User: The target is an excisionase family DNA binding protein from Rhodobacterales.

Target sequence: MPSQINKTSNKPRTLLTVRQVAELDNCSEKTVRRAIAAGLLEALRVGPGGRLLRIDPAAHAAYRQAQNW

Starting minibinder: SILERLKRLLRRVAERGKLEGYYEKLARKLEEYIRQGKDINPLREMYEEASRMVENGASANAIMTRVMNMLKEAMAQ

A model of the two together, with the target as the first chain:
Amino acid sequence: MPSQINKTSNKPRTLLTVRQVAELDNCSEKTVRRAIAAGLLEALRVGPGGRLLRIDPAAHAAYRQAQNW
Amino acid sequence: SILERLKRLLRRVAERGKLEGYYEKLARKLEEYIRQGKDINPLREMYEEASRMVENGASANAIMTRVMNMLKEAMAQ
């Protein structure tokens, strides 16, 4: 699925993975998971059993804004 | 008080959306604003806007972020 990377630029509502947020924020995935657990970053549980985490780009933007405070 | 009413509303919103950490940060900033002795009318506006957003089915993240931005503007004045 090589075109799937390019779809993120074409679809601003594409959900982010924990890894992708970590890359955007230049931090570890553990840091991202801690932020979710602390209620600082909204995440959706998707997939069978709700084991996958996805982050709406709008929620990530809000999280970054709140950190600057 | 309007501060306590706003905090109660935001806390309920945050609990629903699992954004308790965000609520705690916003609540501390609201208290800071009051300690500065500034006009309380912006808090009333925040309460009305948040209430409107709840009625319209807005997400917890959207509500919290809207109030945060309104507070940032009020603190900047």

Reply: All structures and binding effects here are computed predictions, not measurements.

User: Tyr22, in binder helix 2, touches target Ala66 and shares a backbone hydrogen bond with target Gly39. What is the predicted effect of p.Tyr22Met?

Reply: Improvement. Methionine keeps that bond and packs against target Ala62, which binder Thr65 releases. Binder Leu26 reaches target Trp69, and binder Lys72 bonds to the backbone of target Gln65. A slimmer, flexible side chain probably lets the helices settle. This becomes the current lead.

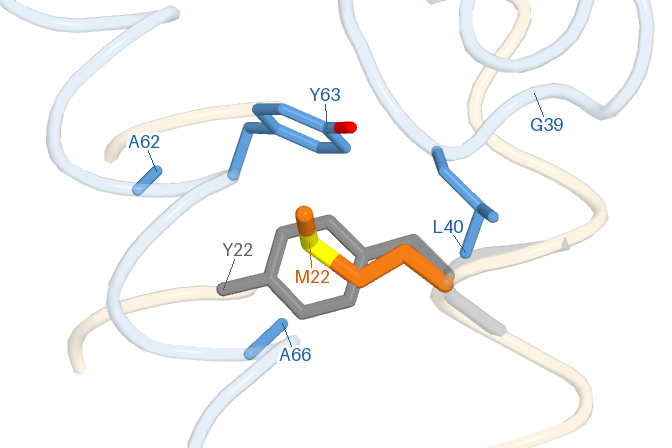
The p.Tyr22Met mutation, with the old side chain gray, the new one orange, and target residues including Gly39, Ala62 and Ala66 blue. Dashes in these pictures mark polar contacts in a single prediction; the text follows the consensus of the predictions, so the two can differ.

User: Binder loop residue Lys18 grazes target Gly39, Met22 meets target Gly39 and Ala62, and Met68 in helix 4 covers target Gln65, Ala66 and Trp69. Would p.Lys18Asn/p.Met22Phe/p.Met68His be a gain or a loss?

Reply: A large predicted loss, with no reliable binding arrangement. Rigid rings may fit poorly where the methionines sit, but no mutation is isolated.

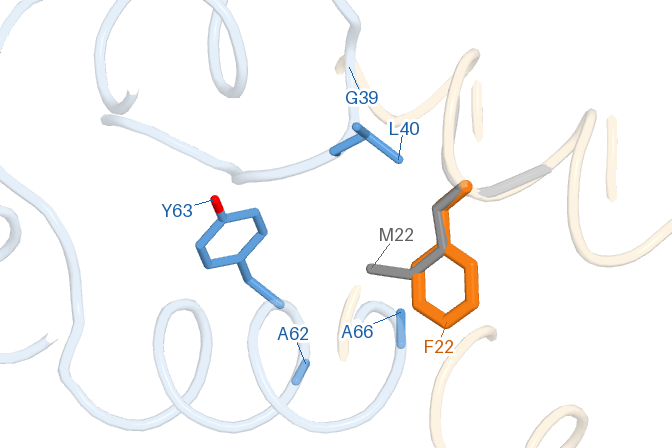
The p.Met22Phe mutation overlaid on the lead's pose, near target Gly39, Ala62 and Ala66.

User: Does p.Lys18Thr, at that glancing contact with target Gly39, disrupt association?

Reply: Yes, predicted association weakens. Threonine hardly reaches the target either, and binder Lys25 gains contact with target Trp69, so the contacts don't explain the decline.

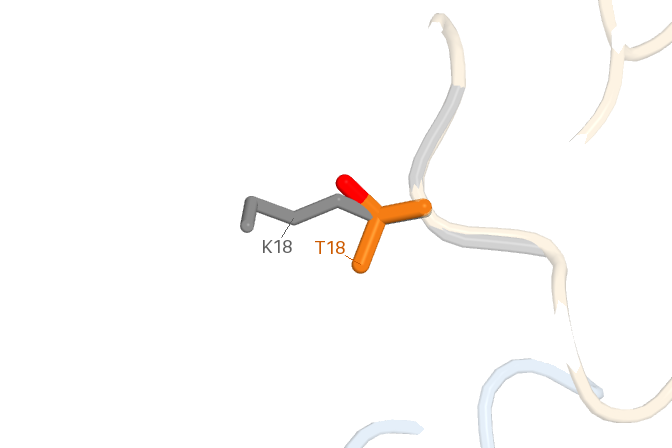
The p.Lys18Thr mutation, with no target residue close enough to draw.

User: Binder Met68 and Lys72 both touch target Trp69 and Gln65. Does p.Met68Tyr/p.Lys72Phe leave predicted affinity intact?

Reply: No, predicted affinity drops sharply, and the binder's placement becomes uncertain. Two aromatic rings may crowd the tryptophan.

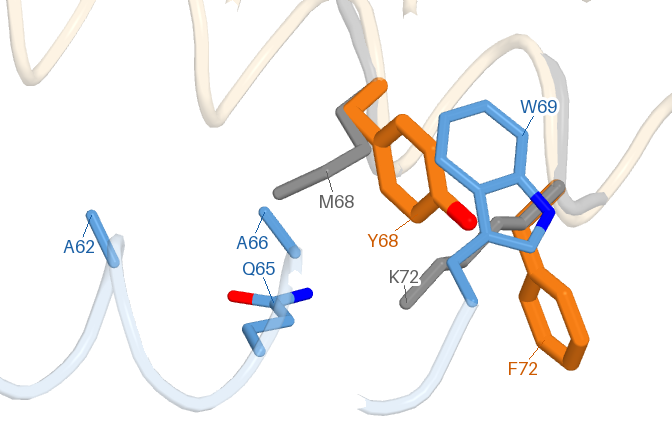
The p.Met68Tyr/p.Lys72Phe variant overlaid on the lead's pose, near target Gln65, Ala66 and Trp69.

User: Binder Gly21 makes backbone hydrogen bonds with target Ala38 and Gly39, while Leu71 rests against target Trp69. Is p.Gly21Ser/p.Leu71Tyr predicted to bind less well than the current lead?

Reply: Yes, predicted binding is far weaker. No dependable complex emerges, and either mutation could be responsible.

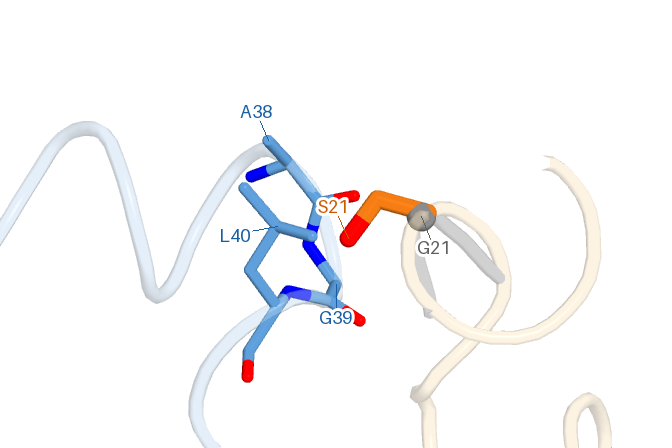
The p.Gly21Ser mutation overlaid on the lead's pose, near target Ala38, Gly39 and Leu40.

User: Binder Lys18 and Met22 adjoin target Gly39, and Asn61 in helix 4 touches target Ala59. What is the consequence of p.Lys18His/p.Met22Ser/p.Asn61His?

Reply: A steep predicted decline, with no trustworthy placement. Serine probably gives up methionine's hydrophobic packing, though the histidines may contribute.

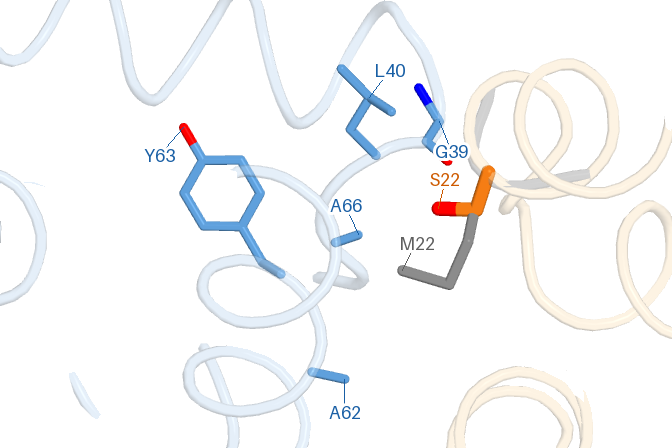
The p.Met22Ser mutation overlaid on the lead's pose, near target Leu40, Ala62 and Ala66.

User: In binder helix 2, Lys25 bonds to the backbone of target Ala66 and Lys29 touches target Trp69, which binder Met75 grazes. Is p.Lys25Leu/p.Lys29Met/p.Met75Val a gain or a loss?

Reply: A large predicted loss. The complex is too uncertain to read, and with three neighbors of the tryptophan changing together, none can be singled out.

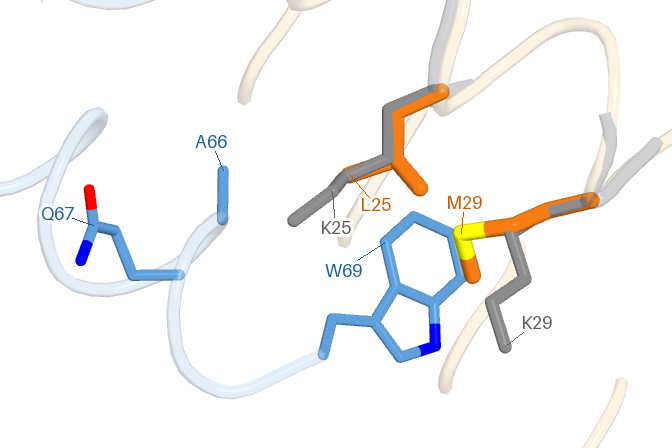
The p.Lys25Leu/p.Lys29Met mutations overlaid on the lead's pose, near target Ala66 and Trp69.

User: Does p.Lys25Leu alone, replacing the lysine bonded to target Ala66, disrupt association?

Reply: No, predicted association is promoted, making this the current lead. Leucine packs against target Ala66 and Trp69, and covering this nonpolar patch apparently outweighs the hydrogen bond. The preceding loss therefore probably involves one or both companion mutations.

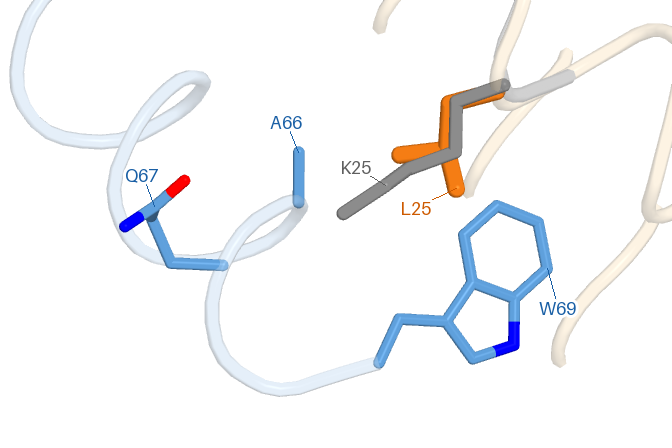
The p.Lys25Leu mutation beside target Ala66, Gln67 and Trp69.

User: Binder Met75, late in helix 4, now leans on target Trp69. Does p.Met75Phe leave predicted affinity intact?

Reply: Yes, predicted affinity is about the same. Phenylalanine touches the same tryptophan, and its ring seems to add nothing. Methionine stays.

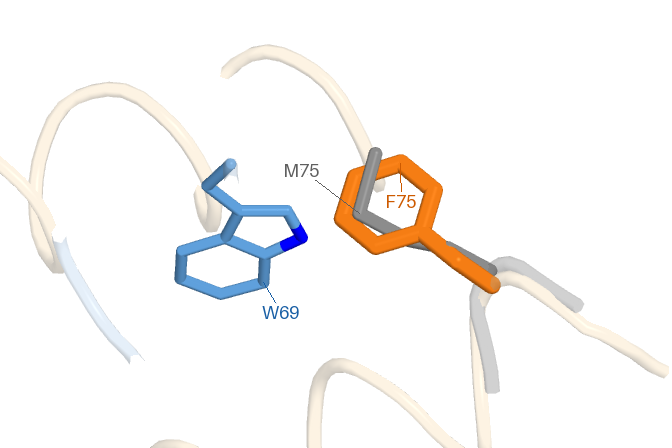
The p.Met75Phe mutation beside target Trp69.

User: Binder loop residue Leu19 lies against target Glu42. Is p.Leu19Tyr expected to bind less well than the current lead?

Reply: Yes, it is predicted to bind much less well. Tyrosine still touches the glutamate, but binder Asn61 loses target Ala59. The larger ring may push this edge of the interface apart.

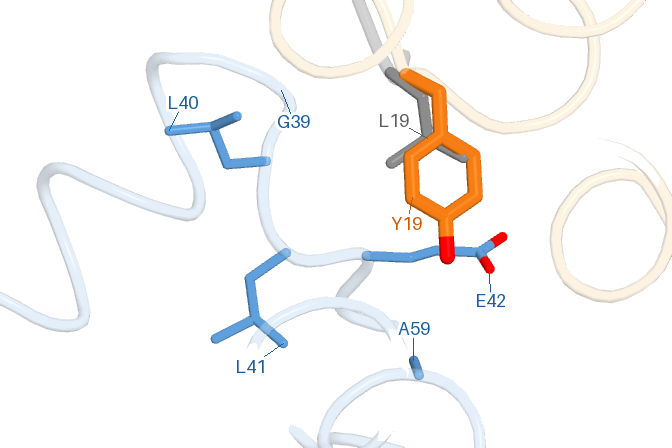
The p.Leu19Tyr mutation near target Leu40, Leu41, Glu42 and Ala59.

User: Binder Asn61 touches target Ala59. What is predicted for p.Asn61Asp?

Reply: Decline. Aspartate keeps that contact but brings its negative charge against target Glu42, probably causing repulsion. Binder Met75 also loses target Trp69.

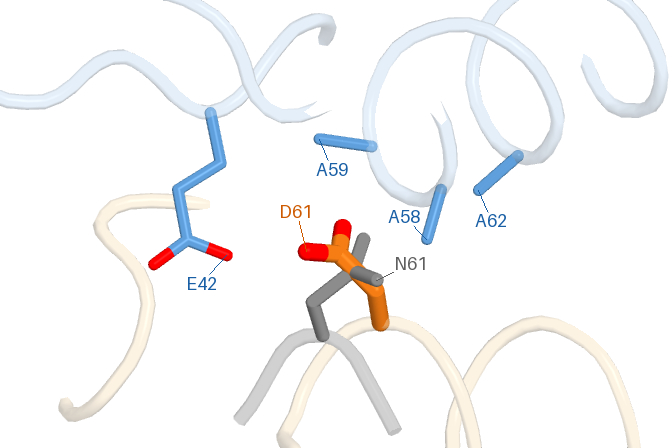
The p.Asn61Asp mutation near target Glu42 and Ala59.

User: Binder Lys18 grazes target Gly39, and Glu20 skims target Ala38 and Gly39. Would p.Lys18Thr/p.Glu20Gly be a gain or a loss?

Reply: Neither, by prediction, so the lead stands. Both positions remain peripheral. Glycine might offset threonine's earlier cost, but the lead has also changed since that variant.

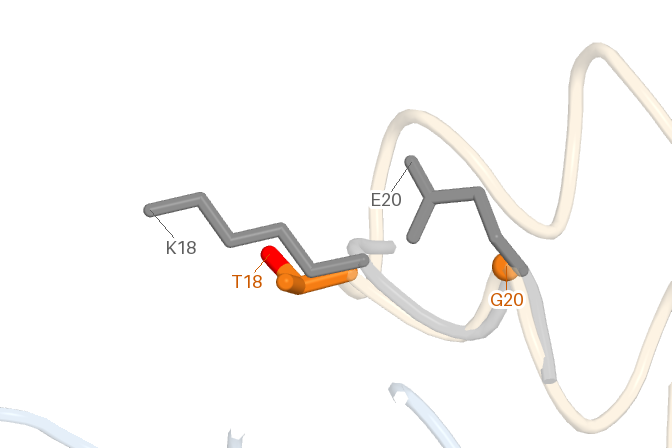
The p.Lys18Thr/p.Glu20Gly variant, with no target residue close enough to draw.

User: Binder Gln36 in helix 2 has no steady target contact, while Asn61 touches target Ala59. Does p.Gln36Ser/p.Asn61Ser disrupt association?

Reply: No, predicted association improves, and both mutations enter the current lead. Binder Ser61 keeps the alanine contact and hydrogen-bonds to target Glu42 through backbone and side chain. Binder Leu19 gains target Leu40 and Leu41, Met22 shifts from target Ala66 to Ala62, and Met75 leaves target Trp69. A small hydroxyl donor plausibly suits the carboxylate, although neither mutation is tested alone.

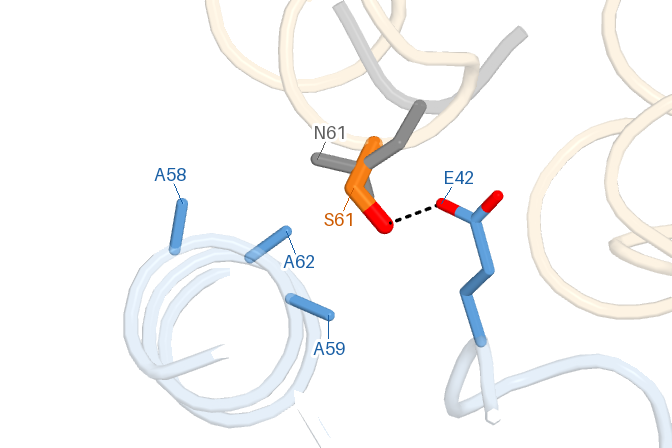
The p.Asn61Ser mutation near target Glu42 and Ala59.

User: Binder Met68 now spans target Ala62, Ala66 and Trp69. Does p.Met68Ile leave predicted affinity intact?

Reply: No, predicted affinity drops. Isoleucine retains only the tryptophan, perhaps because its shorter, branched side chain cannot reach the alanines in this setting.

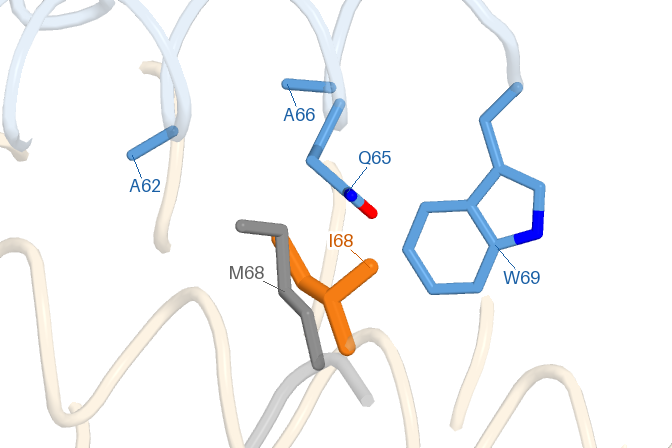
The p.Met68Ile mutation near target Ala62, Ala66 and Trp69.

User: Binder loop residue Asp39 has no steady contact, Thr65 in helix 4 brushes target Ala58, Ala62 and Gln65, and Met68 spans the same patch as before. Is p.Asp39Ser/p.Thr65Gly/p.Met68Ile expected to bind less well than the current lead?

Reply: No, it is predicted to bind better, and it becomes the current lead. Binder Ile68 now reaches target Gln65, Ala66 and Trp69, Gly65 grazes target Ala62, and Ser39 stays unengaged. Binder Met22 takes over target Ala66 from Leu25, and Lys72 bonds to the backbone of target Asn68. Since isoleucine alone is unfavorable, its companions matter: removing threonine's bulk may let helix 4 sit closer.

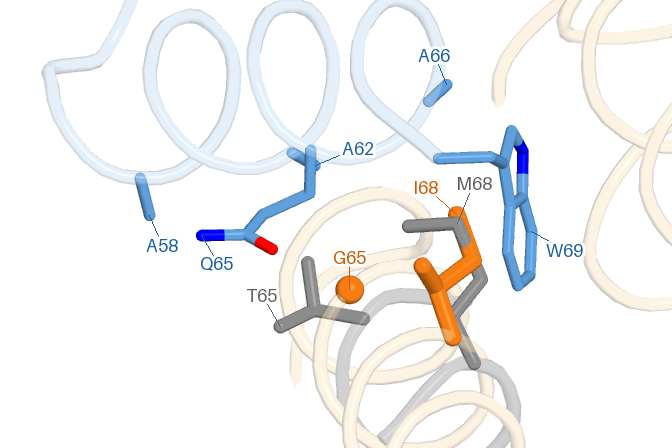
The p.Thr65Gly/p.Met68Ile mutations near target Ala62, Gln65, Ala66 and Trp69.

User: Binder Gly21 bonds to the backbones of target Ala38 and Gly39. What is the predicted consequence of p.Gly21Ile?

Reply: Essentially none. Isoleucine keeps the bond to target Gly39 and trades the other for packing against target Ala38 and Leu40, apparently an even exchange. Glycine stays.

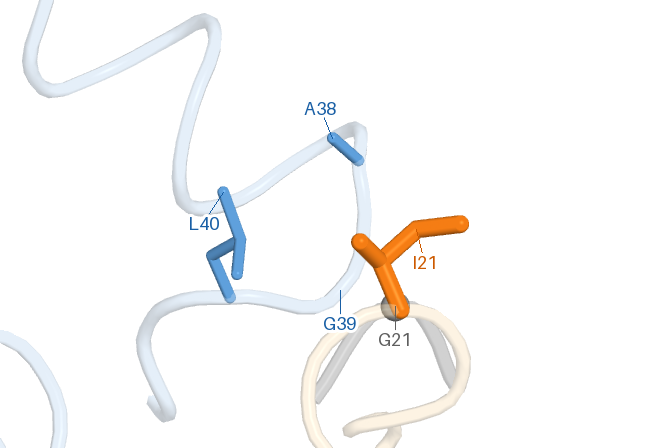
The p.Gly21Ile mutation beside target Ala38, Gly39 and Leu40.

User: Binder Met22 contacts target Gly39, Leu40, Ala62 and Ala66, Lys29 touches target Trp69, and Ser61 bonds to target Glu42. Is p.Met22Tyr/p.Lys29Asp/p.Ser61Met a gain or a loss?

Reply: A large predicted loss, without a reliable arrangement. Restoring the bulky tyrosine, shortening the tryptophan's neighbor and removing the hydroxyl could each contribute.

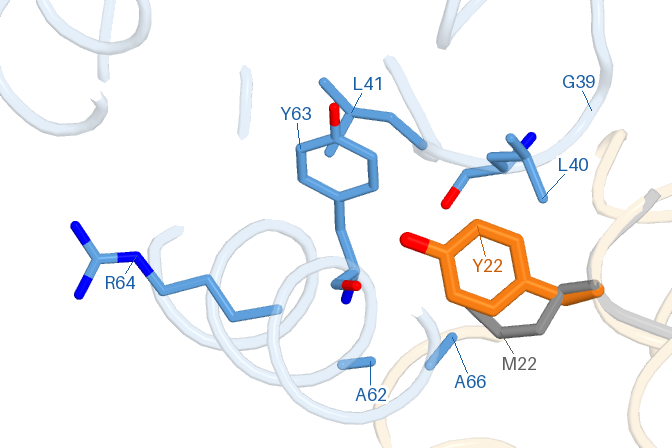
The p.Met22Tyr mutation overlaid on the lead's pose, near target Leu40, Ala62 and Ala66.

User: Does p.Ser61Arg, replacing the serine that engages target Glu42 and Ala59, disrupt association?

Reply: Yes, predicted association is severely disrupted. Arginine forms a salt bridge with target Glu42 and touches target Ala58 and Ala59. However, binder Leu19 loses target Leu40 and Leu41, and target Ala66 passes from binder Met22 to Leu25. The bulk probably costs more than the charge pairing returns.

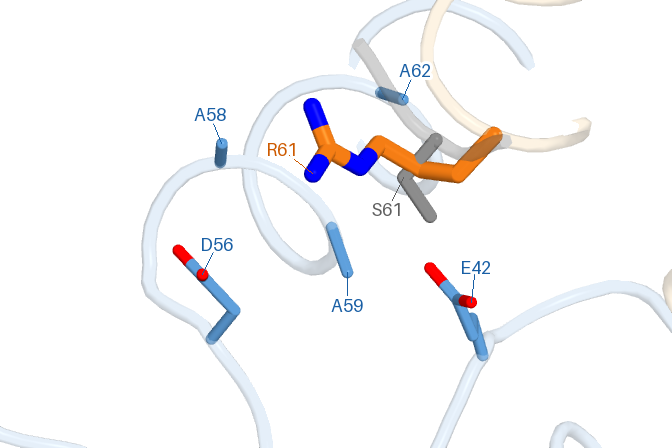
The p.Ser61Arg mutation near target Glu42, Ala58 and Ala59.

User: Which design is best overall, and what does this target want?

Reply: The best carries p.Tyr22Met/p.Lys25Leu/p.Gln36Ser/p.Asp39Ser/p.Asn61Ser/p.Thr65Gly/p.Met68Ile. It is predicted to bind far better than the start, with a confidently modeled interface.

Final sequence: SILERLKRLLRRVAERGKLEGMYELLARKLEEYIRSGKSINPLREMYEEASRMVENGASASAIMGRVINMLKEAMAQ

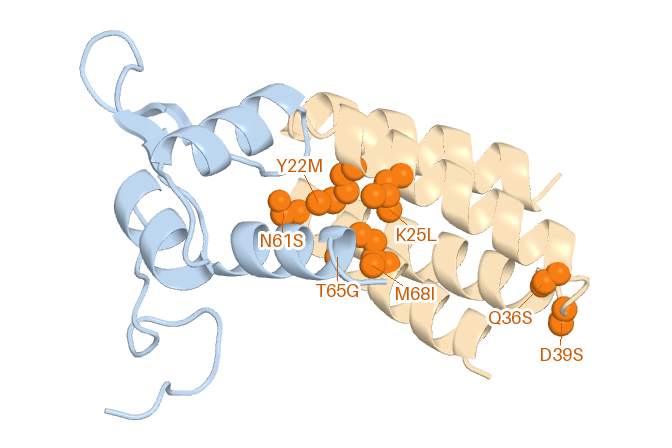
The final complex, with the target pale blue, the binder pale orange and side chains that differ from the start as orange spheres.

The predictions favor surrounding target Trp69 with aliphatic surface, supplied by binder Leu25, Ile68, Leu71 and Met75 and the long chains of Lys29 and Lys72. Binder Ile68 is favored only alongside Gly65 and Ser39. Along the target loop from Ala38 to Glu42, they favor backbone hydrogen bonds from binder positions 21 and 22, leucine at 19, flexible hydrophobic methionine at 22, and a small hydrogen-bond donor at 61.

They argue against negative charge or arginine's bulk at binder position 61, tyrosine at 19 or 22, and, less certainly, aromatic rings at 68, 71 and 72, which appear only in combined mutations.